User: The site on my target, the Legionella UPF0235 protein NCTC11991_03287, includes its very first residue, a methionine. My binder is an antibody Fv.

Target: MIYLYPWYKQKDNGLILSLLIQPGAKCNQVVGAVGEELKIKIAAPSIEDKANMELVRYLSVLFKVPKSQIKIKRGLKSRHKIIEVIGCGVDALQWCKIKE

Starting design: VH: QVQLVESGGGVVRPGRSLRLSCAASGFDFSWKEMNWVRQAPGKGLEWVAYINRAGNTKYYRDSVKGRFTISRDDSKNTLYLQMNSLRTEDTAVYYCARFSWVVVGGDGFLQTIEVWGLGTTVTVSS VL: DIVMTQSPLSLSVTPGEPASISCRSSQSLLHEKGNNLLDWYLQKPGHSPQLLIYLASNRASGVPDRFSGSGSGTEYTLKISRVEAEDVGVYYCMQKLKTPLTFGQGTKLEIK

Modelled complex:
Amino acid sequence: MIYLYPWYKQKDNGLILSLLIQPGAKCNQVVGAVGEELKIKIAAPSIEDKANMELVRYLSVLFKVPKSQIKIKRGLKSRHKIIEVIGCGVDALQWCKIKE
Amino acid sequence: QVQLVESGGGVVRPGRSLRLSCAASGFDFSWKEMNWVRQAPGKGLEWVAYINRAGNTKYYRDSVKGRFTISRDDSKNTLYLQMNSLRTEDTAVYYCARFSWVVVGGDGFLQTIEVWGLGTTVTVSS
Amino acid sequence: DIVMTQSPLSLSVTPGEPASISCRSSQSLLHEKGNNLLDWYLQKPGHSPQLLIYLASNRASGVPDRFSGSGSGTEYTLKISRVEAEDVGVYYCMQKLKTPLTFGQGTKLEIK
């Protein structure tokens, strides 16, 4: 209730994420929270399909789920995206603790 | 402009029901956790209920458990309080209240009730 | 339930003079991560409550620096260094460590 990350919410069979995407980066990187979003750098140009495809591939690697379980729910043409990751719980967010 | 506006209050007899609504605007309602807080005439503030972002975790004060149901409809940006089996002790102004995220040292996050609605009056009287 | 006890329940202050309001909890509000889970609210006459201080000592946005909060564990204090006419209202402390969230009884501040 009191201590939560603002950029995710749990649902019955997965997670919903609120992301801020920076395309055109040299490498894929989870940067950290910016406001109530999680900022992620994506190594793909800001051309609609390429950045989204690389984002889905990167999240597939981070969450260890098939790309088909990662859906862009909102923001296909926006840096501000709502993502669903199917088939995981909050324990799949362990990669957020790598930064320091 | 962030705003919460309650409606649905009124005068009813004991044992009847009312449904309160809280219309939210100026922020992304679906990502915010919500509360109802009430204030009896001439009395202090009393927390009533809480609902999480997903709508699947709810807490109630003991005196309203089983009678009141908090719910949310994110497609309408609206919070609800269904109040059944009303008692004279439920007479109060009811406020809709939003948690806001605050950052505490390092990568810690906390919630604080920051945004309050205008209130709607419920009078339960025989 | 965590019981929150405020004192005084009423005070009358000459404009420009300091005021101090005490809040005591029936159990420690210090979270293991080091935060004191105690917030202060002001309800001006005829208005909804407004947040003044969160986590014992942090001023909310737009709150003048004459308001300060302090304390830890079971004892907390709200201070107003120089009371102004717009500070009239009822002050509440609230704990958010455990449900049910609970408020103090309120402290009514009036101008002499």

Advisor: Target Met1 lies against heavy Tyr50, Tyr59 and Phe99 and light Thr99 and Leu101, numbering sequentially along each chain. None of these binders has been made or assayed, so all structures and binding effects are predictions.

User: Would ordering heavy Ala54Gly give me a better binder?

Advisor: Yes, a better one is predicted. In CDR-H2, alanine only grazes target Gln10, while glycine brushes Lys9, Gln10 and Lys11. Losing the methyl may let the loop settle closer to that strand. This design becomes the running best.

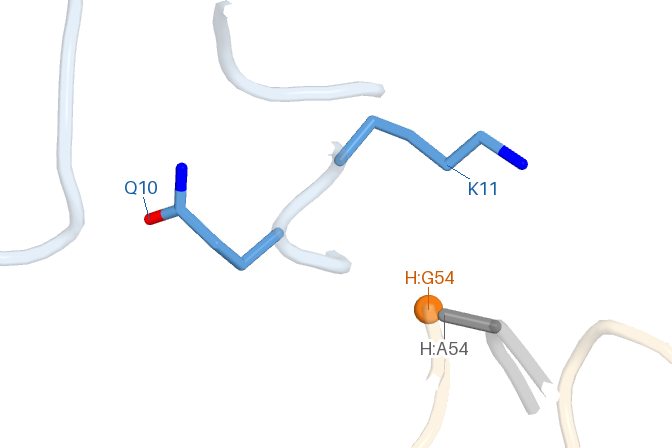
Heavy Ala54Gly beside target Gln10 and Lys11, with the old side chain gray, the new orange and the target blue. Here and below, any dashes link polar atoms that lie close in one sampled model; some don't hold up in repeat predictions, and the text doesn't count them.

User: Is heavy Gly54Arg better, worse or the same as the running best?

Advisor: Far worse, by prediction. The light touch on target Lys9 to Lys11 gives way to a complex that cannot be reliably placed. Arginine may be too bulky here, or the loop may need glycine's flexibility.

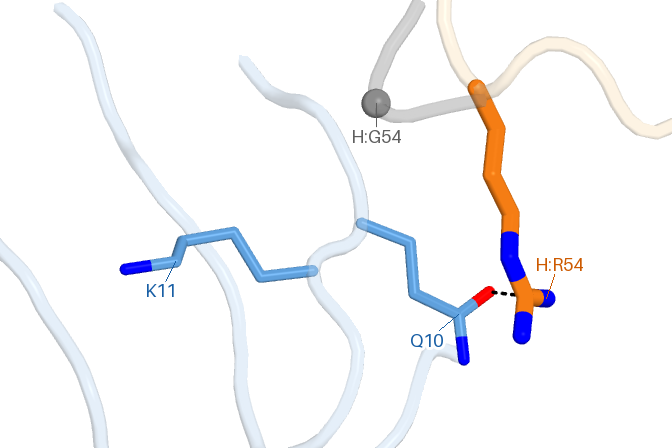
Heavy Gly54Arg beside target Gln10 and Lys11.

User: Would heavy Trp31Phe with heavy Trp101His be affinity-maturing?

Advisor: No, the pair sharply erodes predicted affinity. Heavy Trp31 in CDR-H1 covers target Trp7 to Lys9 and Ile16 to Ser18, while heavy Trp101 in CDR-H3 rests on target Leu4, Tyr5 and Pro6. No dependable arrangement emerges with the smaller rings. They probably cover too little surface, though neither can be blamed alone.

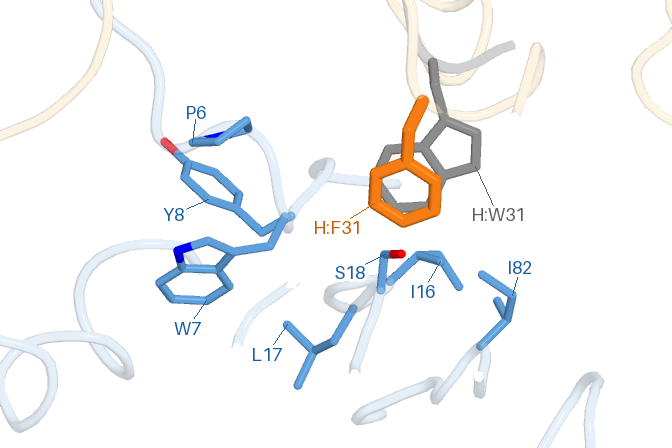
Heavy Trp31Phe among target Trp7, Tyr8, Ile16 and Ser18.

User: Briefly: heavy Arg53Thr plus heavy Trp101Leu, and binding?

Advisor: They greatly impair it in the model. Heavy Arg53 in CDR-H2 hydrogen-bonds to the backbone of target Tyr5, Pro6 and Tyr8 and leans on Lys9, next to the patch under heavy Trp101. The changed design has no trustworthy bound structure, and the two effects cannot be separated.

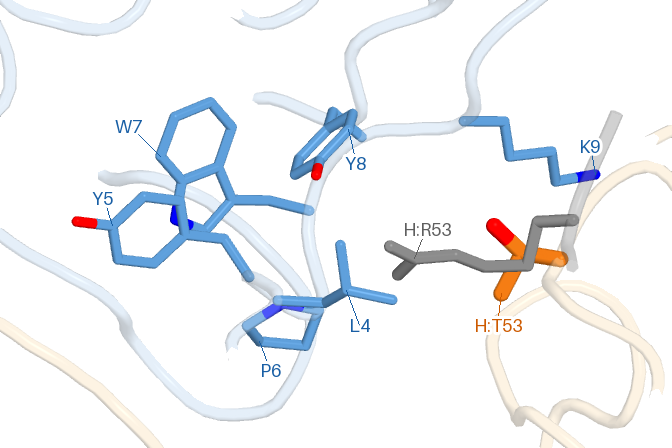
Heavy Arg53Thr along target Leu4 to Lys9.

User: Is heavy Trp31Tyr with heavy Tyr50Ile an upgrade?

Advisor: No, it is a large predicted downgrade, with the binding position left uncertain. A smaller, more polar ring replaces the tryptophan on the target's strands, and CDR-H2 loses an aromatic face against target Met1. Either loss could be responsible.

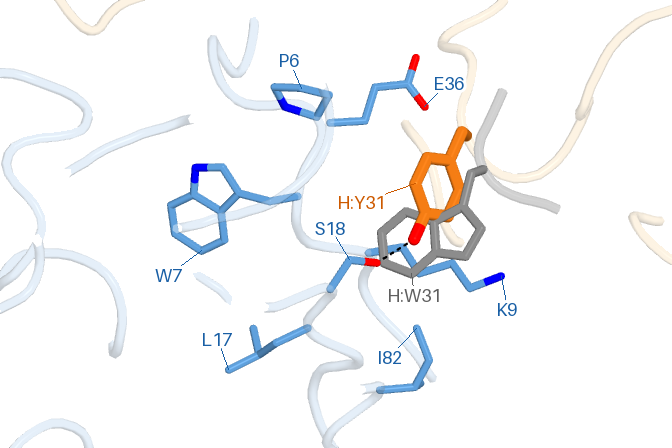
Heavy Trp31Tyr among target Trp7, Lys9, Leu17 and Ser18.

User: Is heavy Gly54Leu with light Lys33Val expected to increase affinity?

Advisor: No, a large decrease is expected. Leucine adds bulk near target Gln10, and valine shortens a CDR-L1 side chain that lies against target Tyr3. The modelled complex is too uncertain to show what either new residue touches.

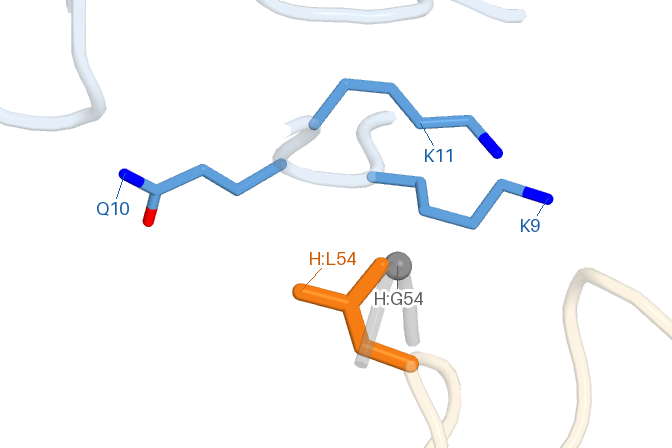
Heavy Gly54Leu beside target Lys9, Gln10 and Lys11.

User: Would ordering heavy Gly54Ile give me a better binder?

Advisor: No, a far worse one is predicted, with no convincing fit. Branched isoleucine plausibly crowds or stiffens the loop where glycine skims the target strand.

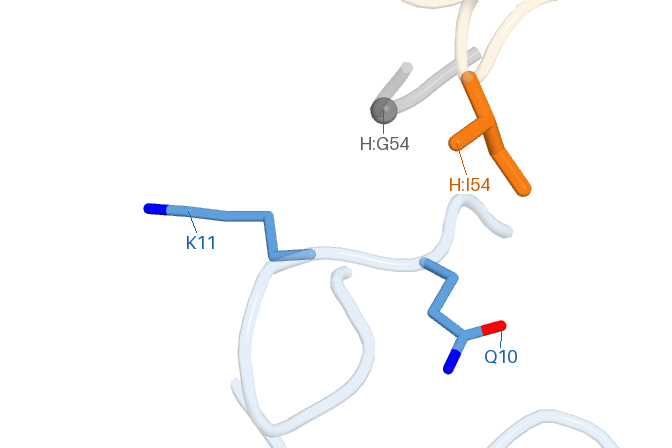
Heavy Gly54Ile beside target Gln10 and Lys11.

User: Is heavy Leu110Met better, worse or the same?

Advisor: About the same in predicted binding, so leucine stays. This CDR-H3 leucine touches target Ile2 and Tyr3, whereas methionine keeps only Ile2. Target Ile2 also loses its backbone hydrogen bond with heavy Gln111 and its contact with light Leu37. The contacts do not explain why this costs so little.

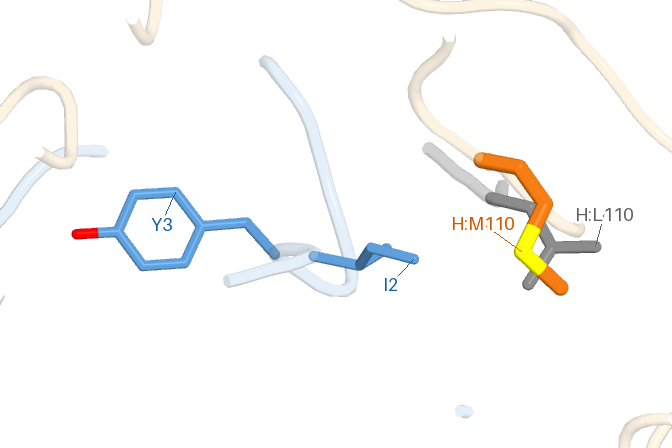
Heavy Leu110Met beside target Ile2 and Tyr3.

User: Would heavy Gly54Leu alone be affinity-maturing?

Advisor: No, it severely erodes computed affinity. Glycine's close approach to the strand again gives way to an unsettled complex. Leucine is thus enough to account for the earlier paired result, leaving the effect of light Lys33Val unknown.

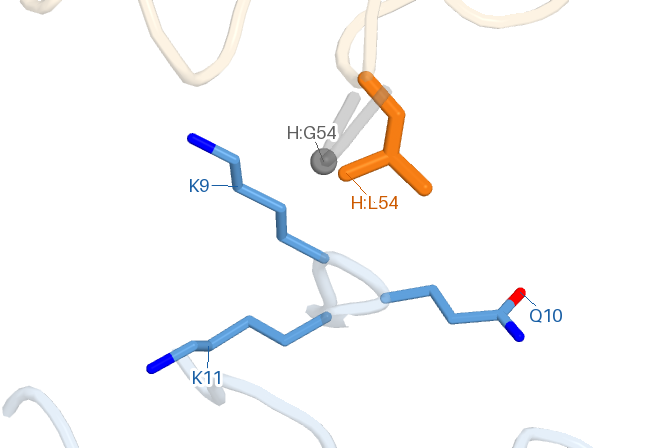
Heavy Gly54Leu with target Lys9, Gln10 and Lys11.

User: Briefly: heavy Lys32Asn and binding?

Advisor: It is predicted to impair it badly. This CDR-H1 lysine forms a salt bridge with target Glu36, which short, neutral asparagine cannot replace. No reliable complex results, suggesting that the charge pair helps anchor the binder.

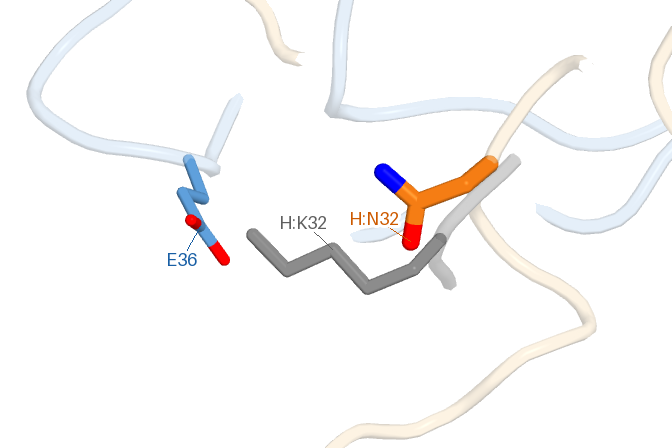
Heavy Lys32Asn beside target Glu36.

User: Is heavy Ser30Tyr an upgrade?

Advisor: No, the prediction is a steep downgrade. This CDR-H1 serine hydrogen-bonds to target Lys9 through both backbone and side chain. With tyrosine the placement becomes doubtful, perhaps because its ring cannot fit where the small hydroxyl does.

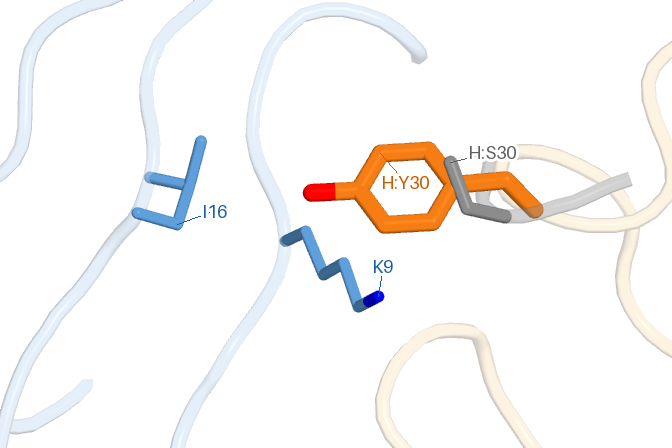
Heavy Ser30Tyr near target Lys9 and Ile16.

User: Is heavy Val103Arg expected to increase affinity?

Advisor: Yes, an increase is expected. Valine at this CDR-H3 position makes no lasting target contact, while arginine lies against target Ala33 and hydrogen-bonds to its backbone. Its length probably brings a donor within reach of a free carbonyl. The change joins heavy Gly54 in the running best.

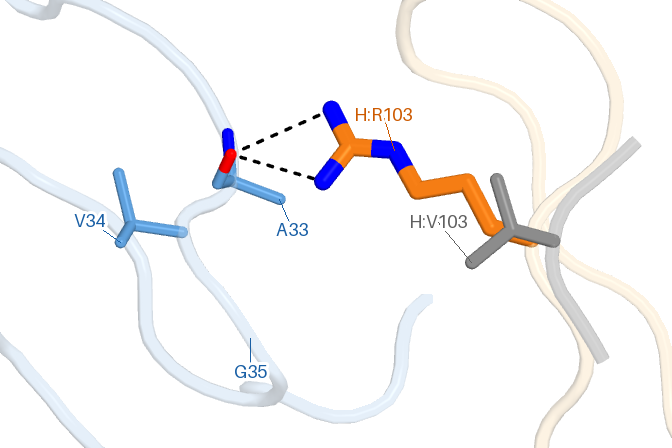
Heavy Val103Arg beside target Ala33, Val34 and Gly35.

User: Would ordering heavy Phe109Pro give me a better binder?

Advisor: No, a much worse one is predicted. This CDR-H3 phenylalanine spans target Pro6 and Ala33, but proline reaches only Tyr5 and Pro6. Packing also disappears between light Asn35 and target Tyr3, and between light Leu101 and target Met1. Proline likely both removes a bridge between two target segments and constrains the loop.

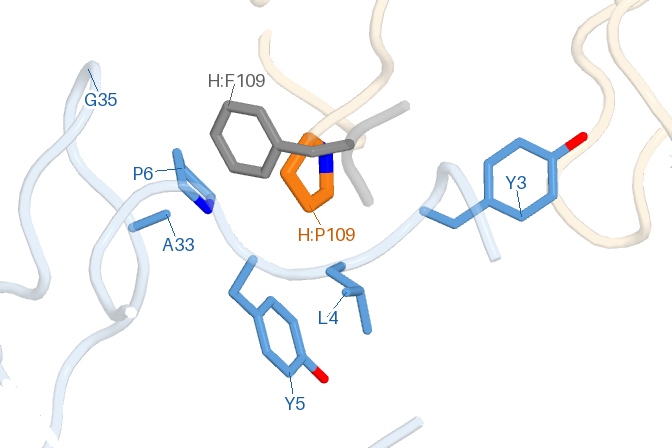
Heavy Phe109Pro among target Tyr5, Pro6 and Ala33.

User: Is heavy Trp31Phe with light Lys96Leu better, worse or the same?

Advisor: Worse, as modelled. Phenylalanine keeps most of tryptophan's contacts but misses target Leu17, and leucine in CDR-L3 gives up lysine's contact with target Ile2. The binder shifts: heavy Arg53 and Trp101 pick up target Tyr3, and the arginine bonds to the backbone of target Pro6. Meanwhile heavy Phe99 and Leu110 leave target Ile2, and heavy Trp101 leaves target Glu36. Uncovering Ile2 may outweigh the gains, but neither change is isolated.

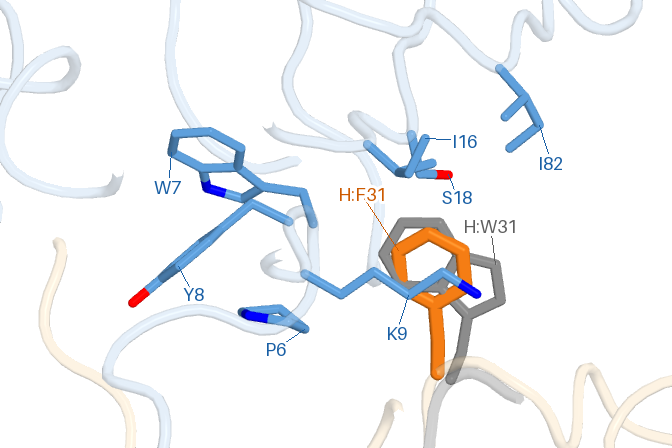
Heavy Trp31Phe among target Trp7, Tyr8, Lys9, Ile16 and Ser18.

User: Would heavy Arg53Ser with heavy Gly108Asp be affinity-maturing?

Advisor: Yes, the pair matures predicted affinity, and both enter the running best. Serine keeps the contact with target Lys9 but gives up arginine's bonds to the backbone of Tyr5 and Tyr8. In CDR-H3, aspartate just reaches target Tyr5, where glycine has no steady partner.

Elsewhere, heavy Asn56 gains a hydrogen bond to target Asp12 and heavy Phe109 pairs backbones with target Leu4, while heavy Trp101 loses target Glu36. The benefit may come from the loops resettling, and cannot be assigned to either change alone.

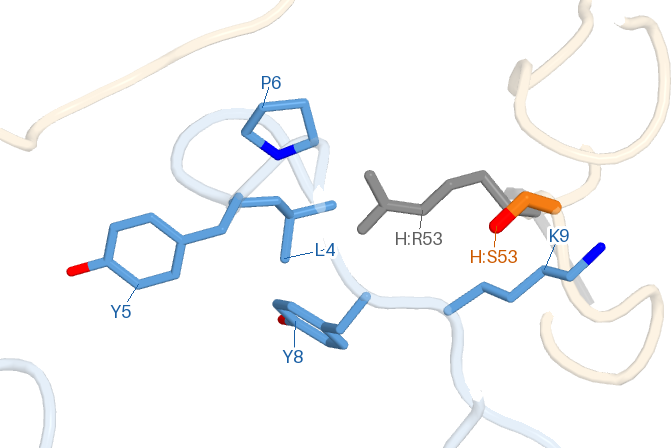
Heavy Arg53Ser near target Tyr5, Pro6, Tyr8 and Lys9.

User: Is heavy Phe99Ser an upgrade?

Advisor: No, it is a predicted downgrade. In the running best this CDR-H3 ring sits against target Ile2, while serine holds no contact. Three hydrogen bonds also go: heavy Asn56 to target Asp12, heavy Phe109 to target Leu4, and heavy Gln111 to target Met1. The ring may therefore brace the wider interface.

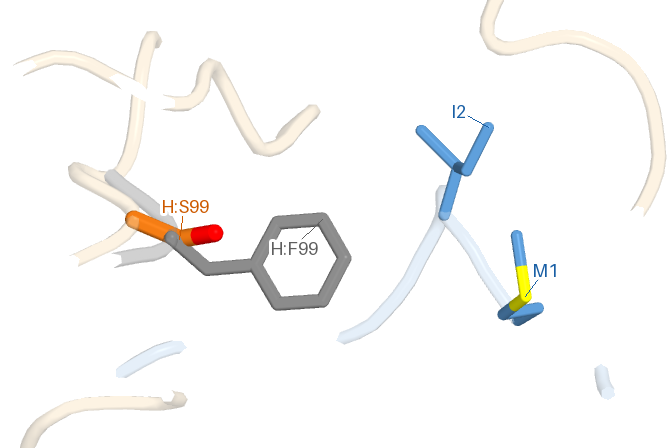
Heavy Phe99Ser beside target Met1 and Ile2.

User: Is heavy Asn56Ser expected to increase affinity?

Advisor: No, little difference is expected. This CDR-H2 position trades its hydrogen bond to target Asp12 for one to the backbone of Gln10, plus contact with Lys11 and Asp12. The exchange appears even, and asparagine stays.

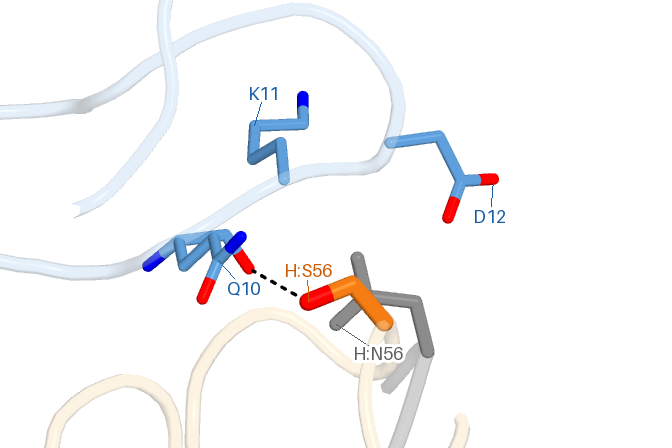
Heavy Asn56Ser beside target Gln10, Lys11 and Asp12.

User: Which design is best overall?

Advisor: The one carrying heavy Arg53Ser, Ala54Gly, Val103Arg and Gly108Asp. Its predicted binding is far better than the start's, with moderate confidence in the modelled interface.

Final design: VH: QVQLVESGGGVVRPGRSLRLSCAASGFDFSWKEMNWVRQAPGKGLEWVAYINSGGNTKYYRDSVKGRFTISRDDSKNTLYLQMNSLRTEDTAVYYCARFSWVRVGGDDFLQTIEVWGLGTTVTVSS VL: DIVMTQSPLSLSVTPGEPASISCRSSQSLLHEKGNNLLDWYLQKPGHSPQLLIYLASNRASGVPDRFSGSGSGTEYTLKISRVEAEDVGVYYCMQKLKTPLTFGQGTKLEIK

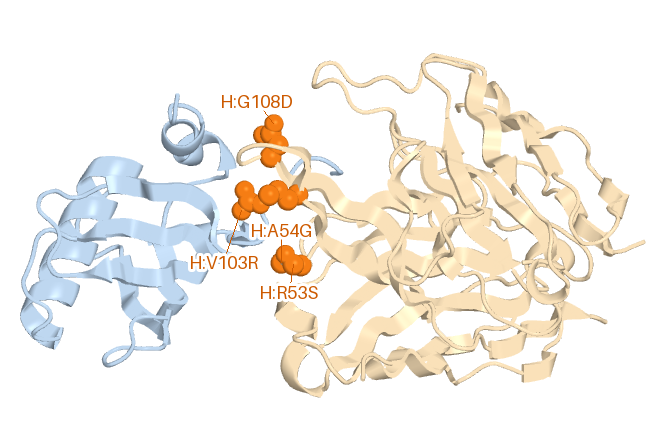
The whole final complex, with the target pale blue, the binder pale orange and side chains that differ from the start as orange spheres.

User: What does this target want from a binder?

Advisor: The predictions favor hydrophobic cover for the target's N-terminal stretch: heavy Phe99 on target Ile2, heavy Phe109 across target Pro6 and Ala33, and leucine or methionine at heavy 110. They also favor keeping heavy Trp31 on the strands, heavy Trp101 on target Leu4 to Pro6 and heavy Tyr50 on target Met1, though that evidence comes only from paired changes. The light chain adds cover over target Met1 to Tyr3.

Around this core, they favor heavy Lys32 opposite target Glu36, heavy Arg103 reaching the backbone of target Ala33, and small hydrogen-bonding residues at heavy 30 and 56. Glycine is preferred at heavy 54, and heavy Ser53 and Asp108 are supported as a pair. They argue against bulk at heavy 30 or 54, removing the charge at heavy 32, and giving up the aromatic rings at heavy 99 and 109.